Side-chain changes in a minibinder against METTL21D

The target was the protein-lysine methyltransferase METTL21D.

Target sequence: MAAQLQDSGDENYFIREIEKNDGSCLQIKQCSKGDVGCVVWDAAIVLSKYLETKQFYDPQGGVSKWANKNILELGAGTGVVGLMAATLGAHVTVTDLEDLQHLLQMNIRDNQALVSSGSIVAKVLKWGEDVTEFLPPPDFILMADCIYYEESVKPLVKTLKDLAGPGTCVICCYEQRTMGNNPEVEKQFFELLLRDFRSEEIPLERQDPEFSSPDIHILHLYPLA

Starting binder sequence: QNPYLTREFIEEVYREADEELGTDDLEEIVFQVRLFYAEIGVFVRFRLEDYIPEELLEKHENQ

Predicted starting complex, target first:
Amino acid sequence: MAAQLQDSGDENYFIREIEKNDGSCLQIKQCSKGDVGCVVWDAAIVLSKYLETKQFYDPQGGVSKWANKNILELGAGTGVVGLMAATLGAHVTVTDLEDLQHLLQMNIRDNQALVSSGSIVAKVLKWGEDVTEFLPPPDFILMADCIYYEESVKPLVKTLKDLAGPGTCVICCYEQRTMGNNPEVEKQFFELLLRDFRSEEIPLERQDPEFSSPDIHILHLYPLA
Amino acid sequence: QNPYLTREFIEEVYREADEELGTDDLEEIVFQVRLFYAEIGVFVRFRLEDYIPEELLEKHENQ
Repeated sequence: MAAQLQDSGDENYFIREIEKNDGSCLQIKQCSKGDVGCVVWDAAIVLSKYLETKQFYDPQGGVSKWANKNILELGAGTGVVGLMAATLGAHVTVTDLEDLQHLLQMNIRDNQALVSSGSIVAKVLKWGEDVTEFLPPPDFILMADCIYYEESVKPLVKTLKDLAGPGTCVICCYEQRTMGNNPEVEKQFFELLLRDFRSEEIPLERQDPEFSSPDIHILHLYPLA
Repeated sequence: QNPYLTREFIEEVYREADEELGTDDLEEIVFQVRLFYAEIGVFVRFRLEDYIPEELLEKHENQ
């Protein structure tokens, strides 16, 4: 919480441009932080571009599989993933801690012209706490690079269980890291999660050909009956 | 082909991060290198941890 107070100044922002398949661009403000990044990480790019792949959106056909879907993003950070979904016609709630709300609101405001048929709002959600505000369950839950801190594993799994309904698909994108305790944190997360969810890993052939990596995984997670 | 993603350039970014941070924590150095690439807008298709200069691995081996 305390380290995030430094992000309130506009002078500290750097712009990351994310080109959409139709040639328009998201303009995403970033701010560098220690442990709490307000940065567009590669997993957020991978997931954003995945949402635009032909299995979901064919600009020549004009149909978006995301149109009119209710989508919740956990740990949204800059909001780039949720913004991408909103530009594809989804009704998106991006969530993060209170100190990320200013950044999220700026990025929503700055990109509103690209959100023509969808919608996007930012709300606070602390993992492990009450999720009643976000029910009934969304059609999709998006998460990019949320598997990082050991102390967040149990709260994050609880939040996923509380939010997901029988028709919910969780799309989890994460970078596999080899340093320090990261492998153990990842192991703990999936051991706990897979008690209540089944997973399908999305192969690189189904991902964006430019913005994909063998070290960044996309999973579809479905609650077990 | 990206000049910012040759091994030589990546290793130099690591060395600069080590010098500037002056930290005992190799993870902090790796984070700083990731931040550098995010700030210049370069998507990295591979694991940056695999490009840590050997002398930095040895220097921080007791972390």

All structures and outcomes described here were computed, and none was measured.

The first candidate was p.Glu39Arg + p.Phe43Ser + p.Glu49Lys. In the starting binder, helical Glu39 touched target Phe14, and loop residue Phe43 nestled among target Asp42, Ile45, Val46, Phe211 and Ser212. Binder Glu49 hydrogen-bonded to the backbone of target Thr178 and Met179. The modelled interface deteriorated sharply, and the starting design remained the incumbent. The variant could not be placed reliably on the target. Loss of the phenyl ring was a plausible cause, but the charge reversals may also have contributed.

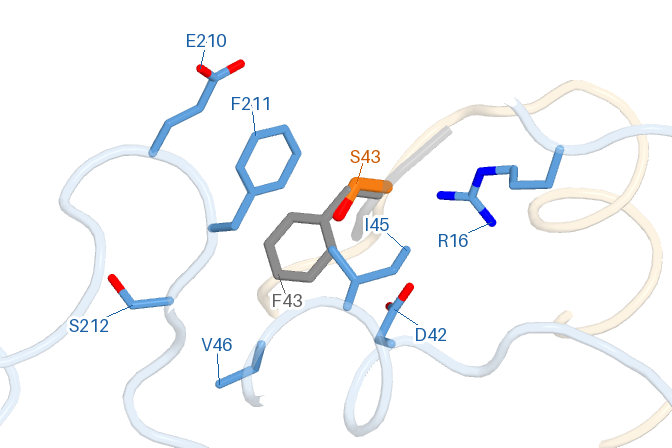
The p.Phe43Ser site, overlaid on the earlier pose, with the old side chain gray, the new one orange and target residues, including Ile45, Val46 and Phe211, blue. In every panel, a dashed line is a polar contact in that particular model; the text goes by what most predictions agree on, which may be fewer bonds.

The mutation p.Glu39Leu replaced the glutamate in binder helix 2 that lay against target Phe14. It was predicted to boost binding, and this candidate became the incumbent. Leu39 kept that contact and also reached target Ser32 and Val39, while binder Leu35 let go of Ser32. In this background, a nonpolar side chain probably made better use of the partly hydrophobic patch.

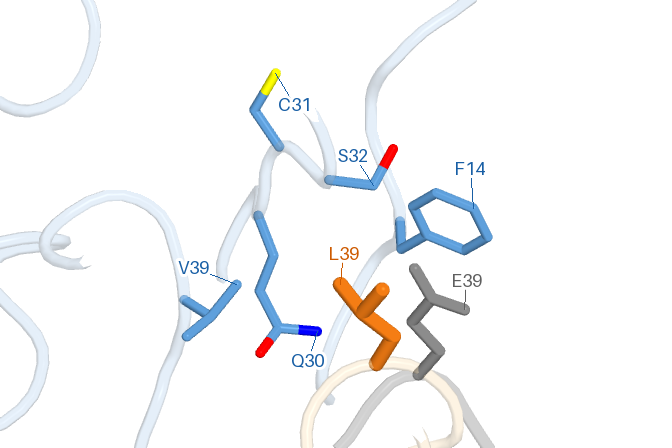
The p.Glu39Leu site with target Phe14, Ser32 and Val39.

Next, p.Glu49Leu altered a loop residue that, in the new incumbent, rested on target Met179. The candidate ranked worse and was discarded. Leucine still touched the methionine, and binder Glu27 now did so too, so the contacts offered no clear explanation.

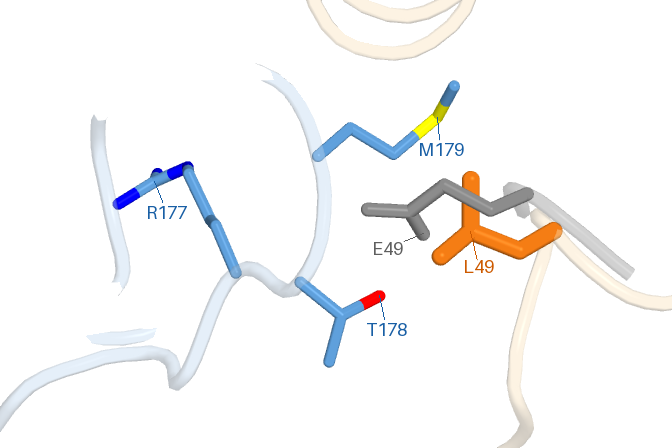
The p.Glu49Leu site with target Arg177, Thr178 and Met179.

The mutation p.Ala38Glu changed a helix 2 alanine that sat against target Val39 and Trp41 and made backbone hydrogen bonds to target Arg16 and Gln30. It was computed to be strongly unfavorable and was not kept. No dependable binding geometry emerged. A site that fitted a methyl group probably had no room for a longer, charged side chain.

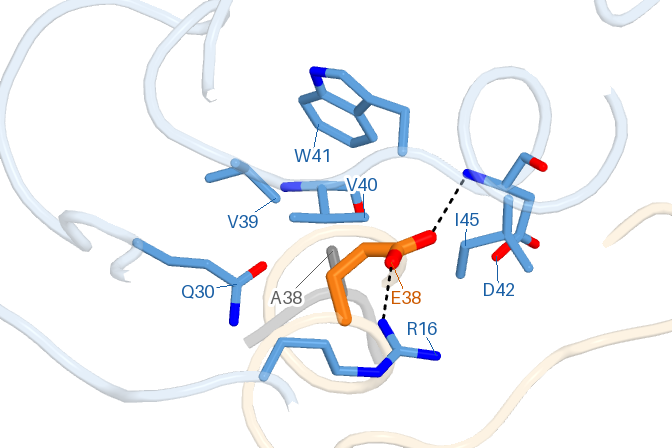
The p.Ala38Glu site with target Arg16, Gln30, Val39 and Trp41.

In p.Leu26Val + p.Leu39Tyr + p.Phe46Arg, the binder residues replaced were Leu26, which touched target Met179; Leu39, which touched target Phe14, Ser32 and Val39; and Phe46, which grazed target Ser213 and Asp215. The combination was predicted to diminish binding, so the incumbent stood. Val26 kept its contact and Arg46 remained peripheral, but Tyr39 lost target Val39, and binder Arg45 lost its backbone hydrogen bond to target Ser213. Either loss could have mattered, and no single mutation could be blamed.

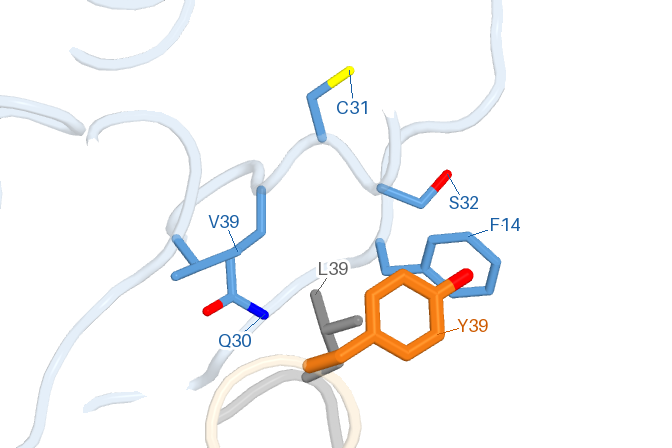
The p.Leu39Tyr site with target Phe14, Ser32 and Val39.

With p.Phe43Arg, a charged side chain replaced the ring lodged among target Asp42, Ile45, Val46, Phe211 and Ser212. This candidate ranked far worse and was dropped. Arginine formed a salt bridge with target Asp42 and a hydrogen bond to the backbone of Phe211, but no longer packed against Ile45 or Val46. Binder Val44 and Arg45 also lost backbone hydrogen bonds to the target. The new polar interactions apparently could not repay the loss of hydrophobic packing and backbone pairing.

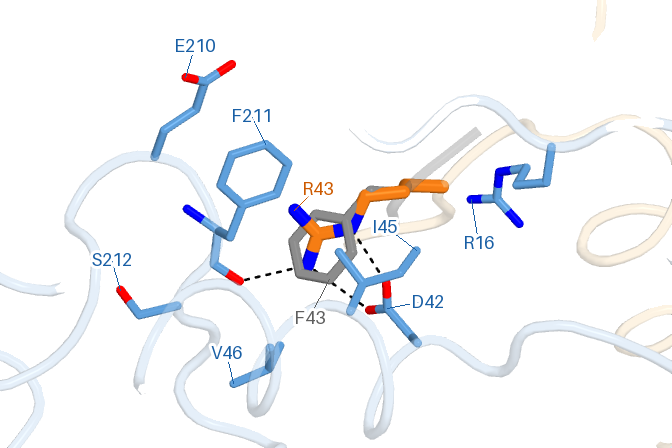
The p.Phe43Arg site with target Asp42, Ile45, Val46 and Phe211.

The next candidate was p.Phe31Trp + p.Arg45Asn + p.Glu49Asn. Binder Phe31, in helix 2, lay against target Val36 and Trp41; binder Arg45 hydrogen-bonded to target Glu210 and Ser213; and binder Glu49 touched target Met179. The set was predicted to be neutral and was not adopted. Trp31 contacted target Trp41, Tyr148 and Arg177, whereas both asparagines only skimmed the surface. Gains and losses may have cancelled.

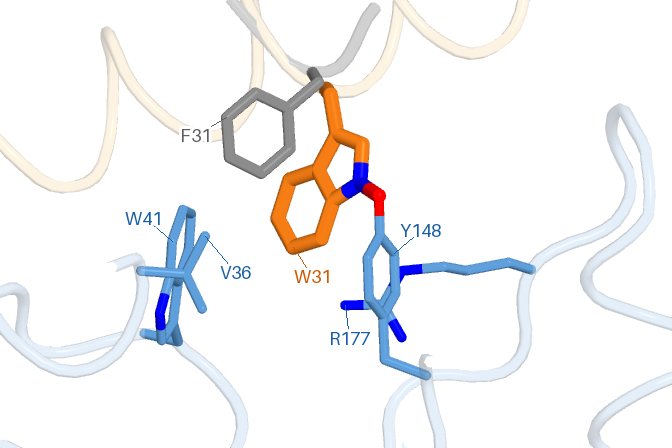
The p.Phe31Trp site with target Val36, Trp41, Tyr148 and Arg177.

The combination p.Glu27His + p.Leu35Val + p.Ile52Met involved binder Glu27 and Ile52, both at the fringe of the target loop around Met179, and binder Leu35, which covered target Val39 and Trp41. It ranked about level with the incumbent, which was retained. His27 hydrogen-bonded to the backbone of target Met179 and Gly180, the shorter Val35 lost target Val39, and Met52 stayed marginal. Thinner packing perhaps offset the added hydrogen bonds.

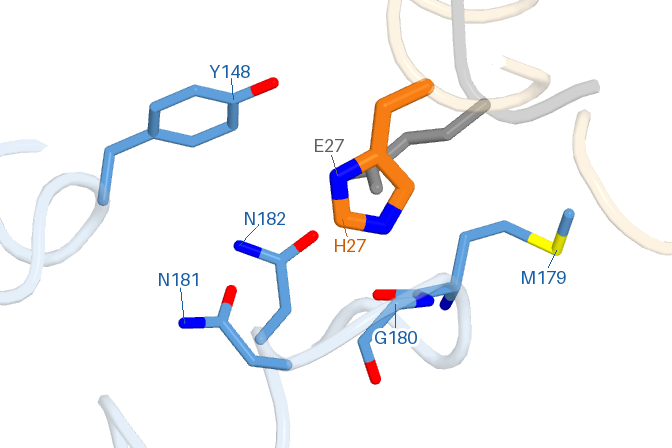
The p.Glu27His site with target Met179, Gly180 and Asn181.

The mutation p.Glu49His put an imidazole in place of the carboxylate beside target Met179. The modelled interface deteriorated, and glutamate stayed. His49 merely brushed target Thr178, and binder Val30 also lost touch with Met179. Together with the leucine result, this suggested that glutamate suited the site, perhaps because target Arg177 lay nearby.

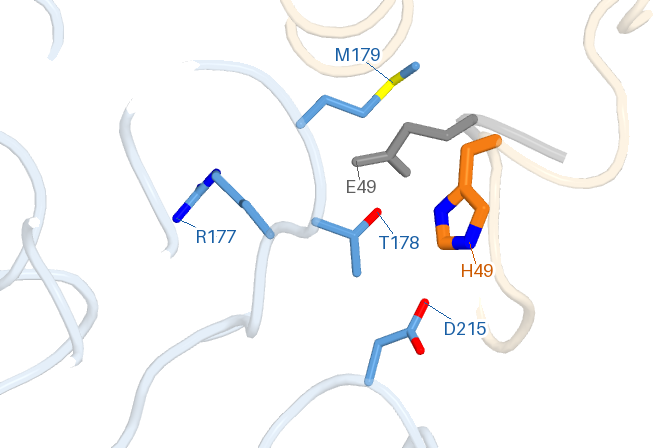
The p.Glu49His site with target Arg177, Thr178 and Met179.

In p.Asp25Asn, the charge was removed from a binder loop residue with no persistent target contact. The predicted effect was neutral, and the incumbent was unchanged. Asparagine found no lasting partner either, consistent with a position outside the interface.

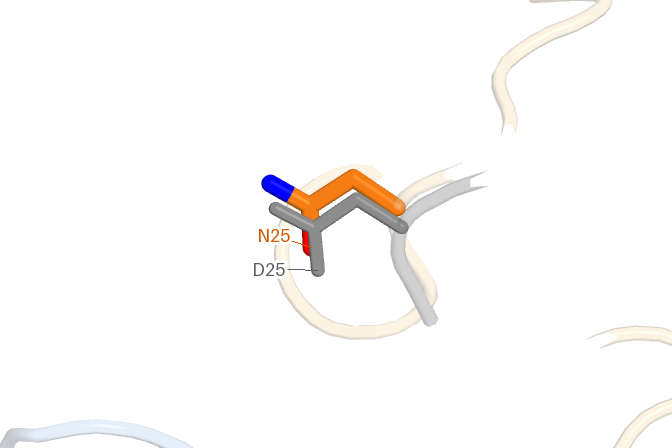
The p.Asp25Asn site, with no target residue near enough to be drawn.

The candidate p.Phe43Leu offered a smaller hydrophobic side chain to the pocket where phenylalanine touched target Asp42, Ile45, Val46, Phe211 and Ser212. It was predicted to be severely deleterious and was rejected. Of those residues, leucine reached only Asp42 and Phe211, and binder Leu39 lost target Phe14. Hydrophobicity alone seemed insufficient without the size and shape of the ring.

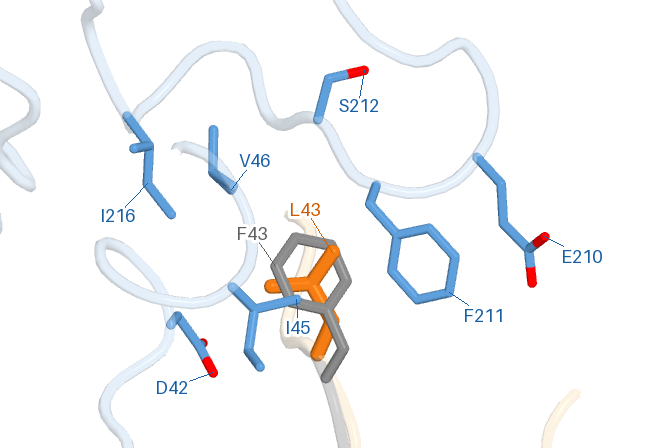
The p.Phe43Leu site with target Asp42, Ile45, Val46 and Phe211.

Then p.Glu27Phe + p.Phe31Leu + p.Phe43Ile changed, respectively, the glutamate bordering the target's Met179 loop, the ring on target Val36 and Trp41, and the ring in the pocket by target Ile45 and Val46. The candidate ranked far worse and was set aside. Its position on the target was too uncertain to assign contacts. The result matched the other replacements of binder Phe43, although that mutation was not isolated here.

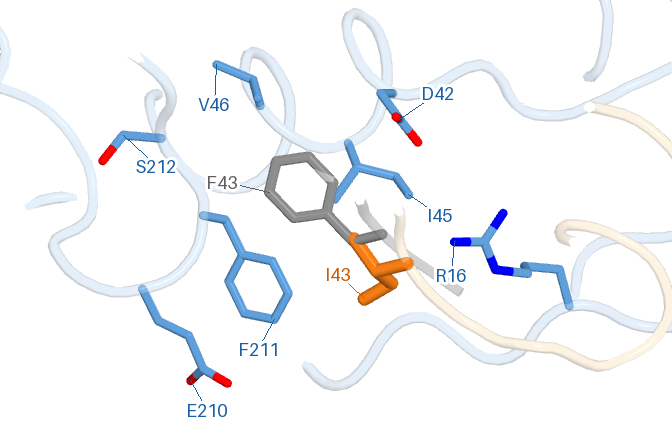
The p.Phe43Ile site with target Ile45, Val46 and Phe211.

The mutation p.Phe31Glu substituted an acid for the helix 2 ring resting on target Val36 and Trp41. It was computed to be favorable and gave a new incumbent. Glu31 lay against target Tyr148 and Arg177 and formed a salt bridge with the arginine. Elsewhere, binder Val30 lost target Met179, and binder Arg47 lost its salt bridge to target Asp215. The new charge pair probably outweighed these losses, perhaps partly by easing repulsion between target Arg177 and binder Arg34.

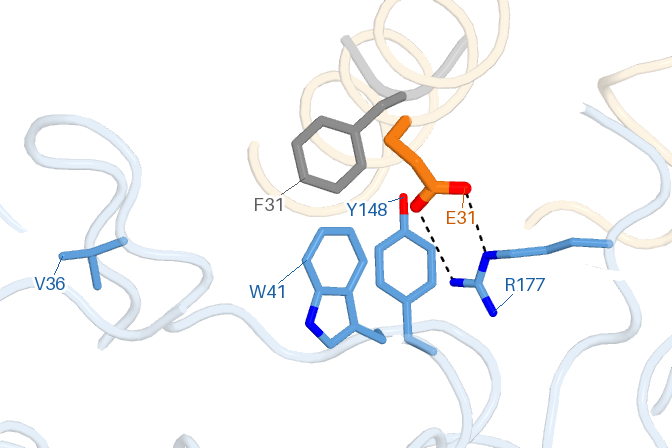
The p.Phe31Glu site with target Val36, Trp41, Tyr148 and Arg177.

The mutations p.Ile29Val + p.Val30Ala + p.Leu39Glu all fell in binder helix 2. Ile29 had no stable target contact, Val30 scarcely reached target Met179, and Leu39 touched target Phe14, Ser32 and Val39. The modelled interface improved, and all three were carried forward. Val29 and Ala30 remained peripheral, and the restored Glu39 touched only target Ser32. Hydrogen bonds appeared from binder Glu27 to the backbone of target Asn181 and from the backbone of binder Phe46 to target Ser213, while that from binder Ala38 to target Gln30 disappeared. The smaller side chains may have let the binder settle differently. Since leucine had earlier outranked glutamate at position 39, the reversion could not be assumed to help.

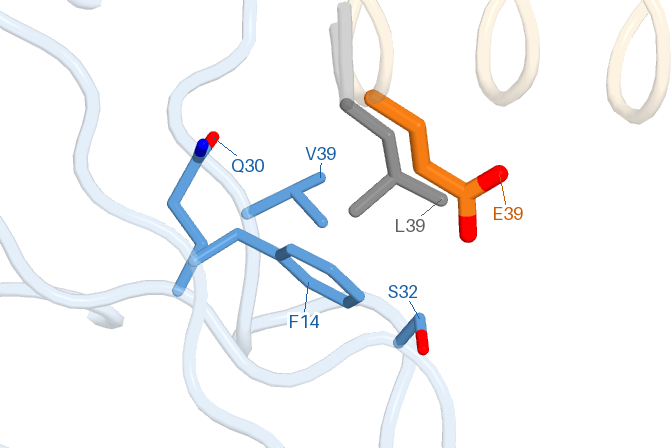
The p.Leu39Glu site with target Phe14, Ser32 and Val39.

The mutation p.Leu26Phe enlarged the helix 2 residue lying against target Met179. It was predicted to diminish binding greatly, and leucine was kept. Phe26 still touched the methionine, so the contacts did not explain the drop, though the rigid ring may have fitted poorly.

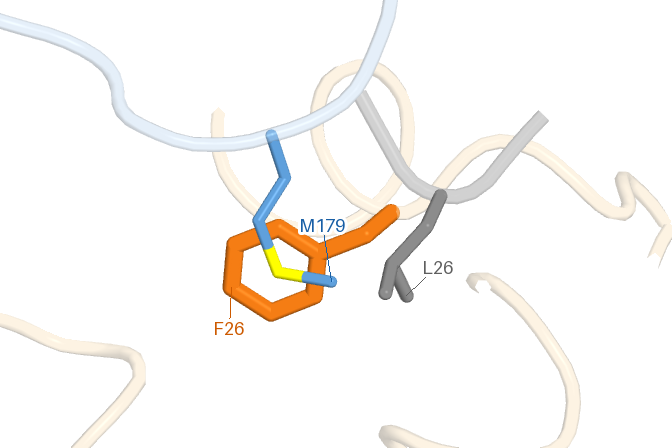
The p.Leu26Phe site with target Met179.

The best design overall therefore carried p.Ile29Val + p.Val30Ala + p.Phe31Glu, with position 39 back at its original glutamate. It ranked far better than the starting binder, and its interface was predicted with confidence.

Final binder sequence: QNPYLTREFIEEVYREADEELGTDDLEEVAEQVRLFYAEIGVFVRFRLEDYIPEELLEKHENQ

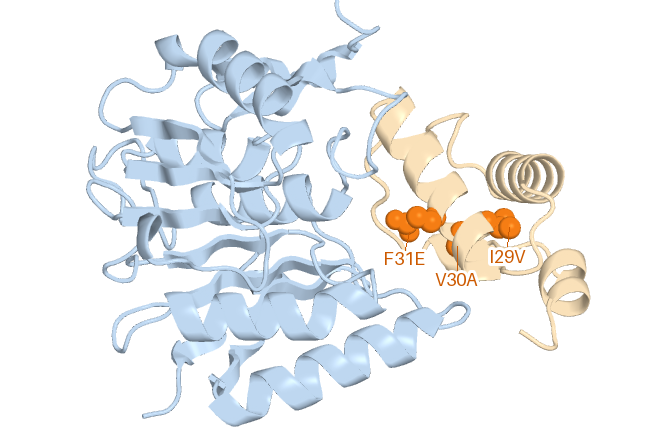
The whole final complex, with the target pale blue, the binder pale orange and the side chains that differ from the start as orange spheres.

The predictions most clearly favored phenylalanine at binder position 43, filling the pocket by target Ile45, Val46 and Phe211, with binder residues 44 to 46 making backbone hydrogen bonds to target Asp42 and Ser213. In helix 2, they favored a small alanine at 38, leucine at 26 against target Met179, and glutamate at 31 opposite target Arg177. The best model also kept binder Leu35 on target Val39 and Trp41, and binder Arg34 paired with target Glu175, though neither was tested alone. Glutamate was preferred at binder position 49, smaller residues were accommodated at 29 and 30, and position 39 accepted leucine or glutamate. The changes to avoid, by these predictions, were replacing the ring at 43, placing a long charged side chain at 38 or phenylalanine at 26, and exchanging Glu49 for leucine or histidine.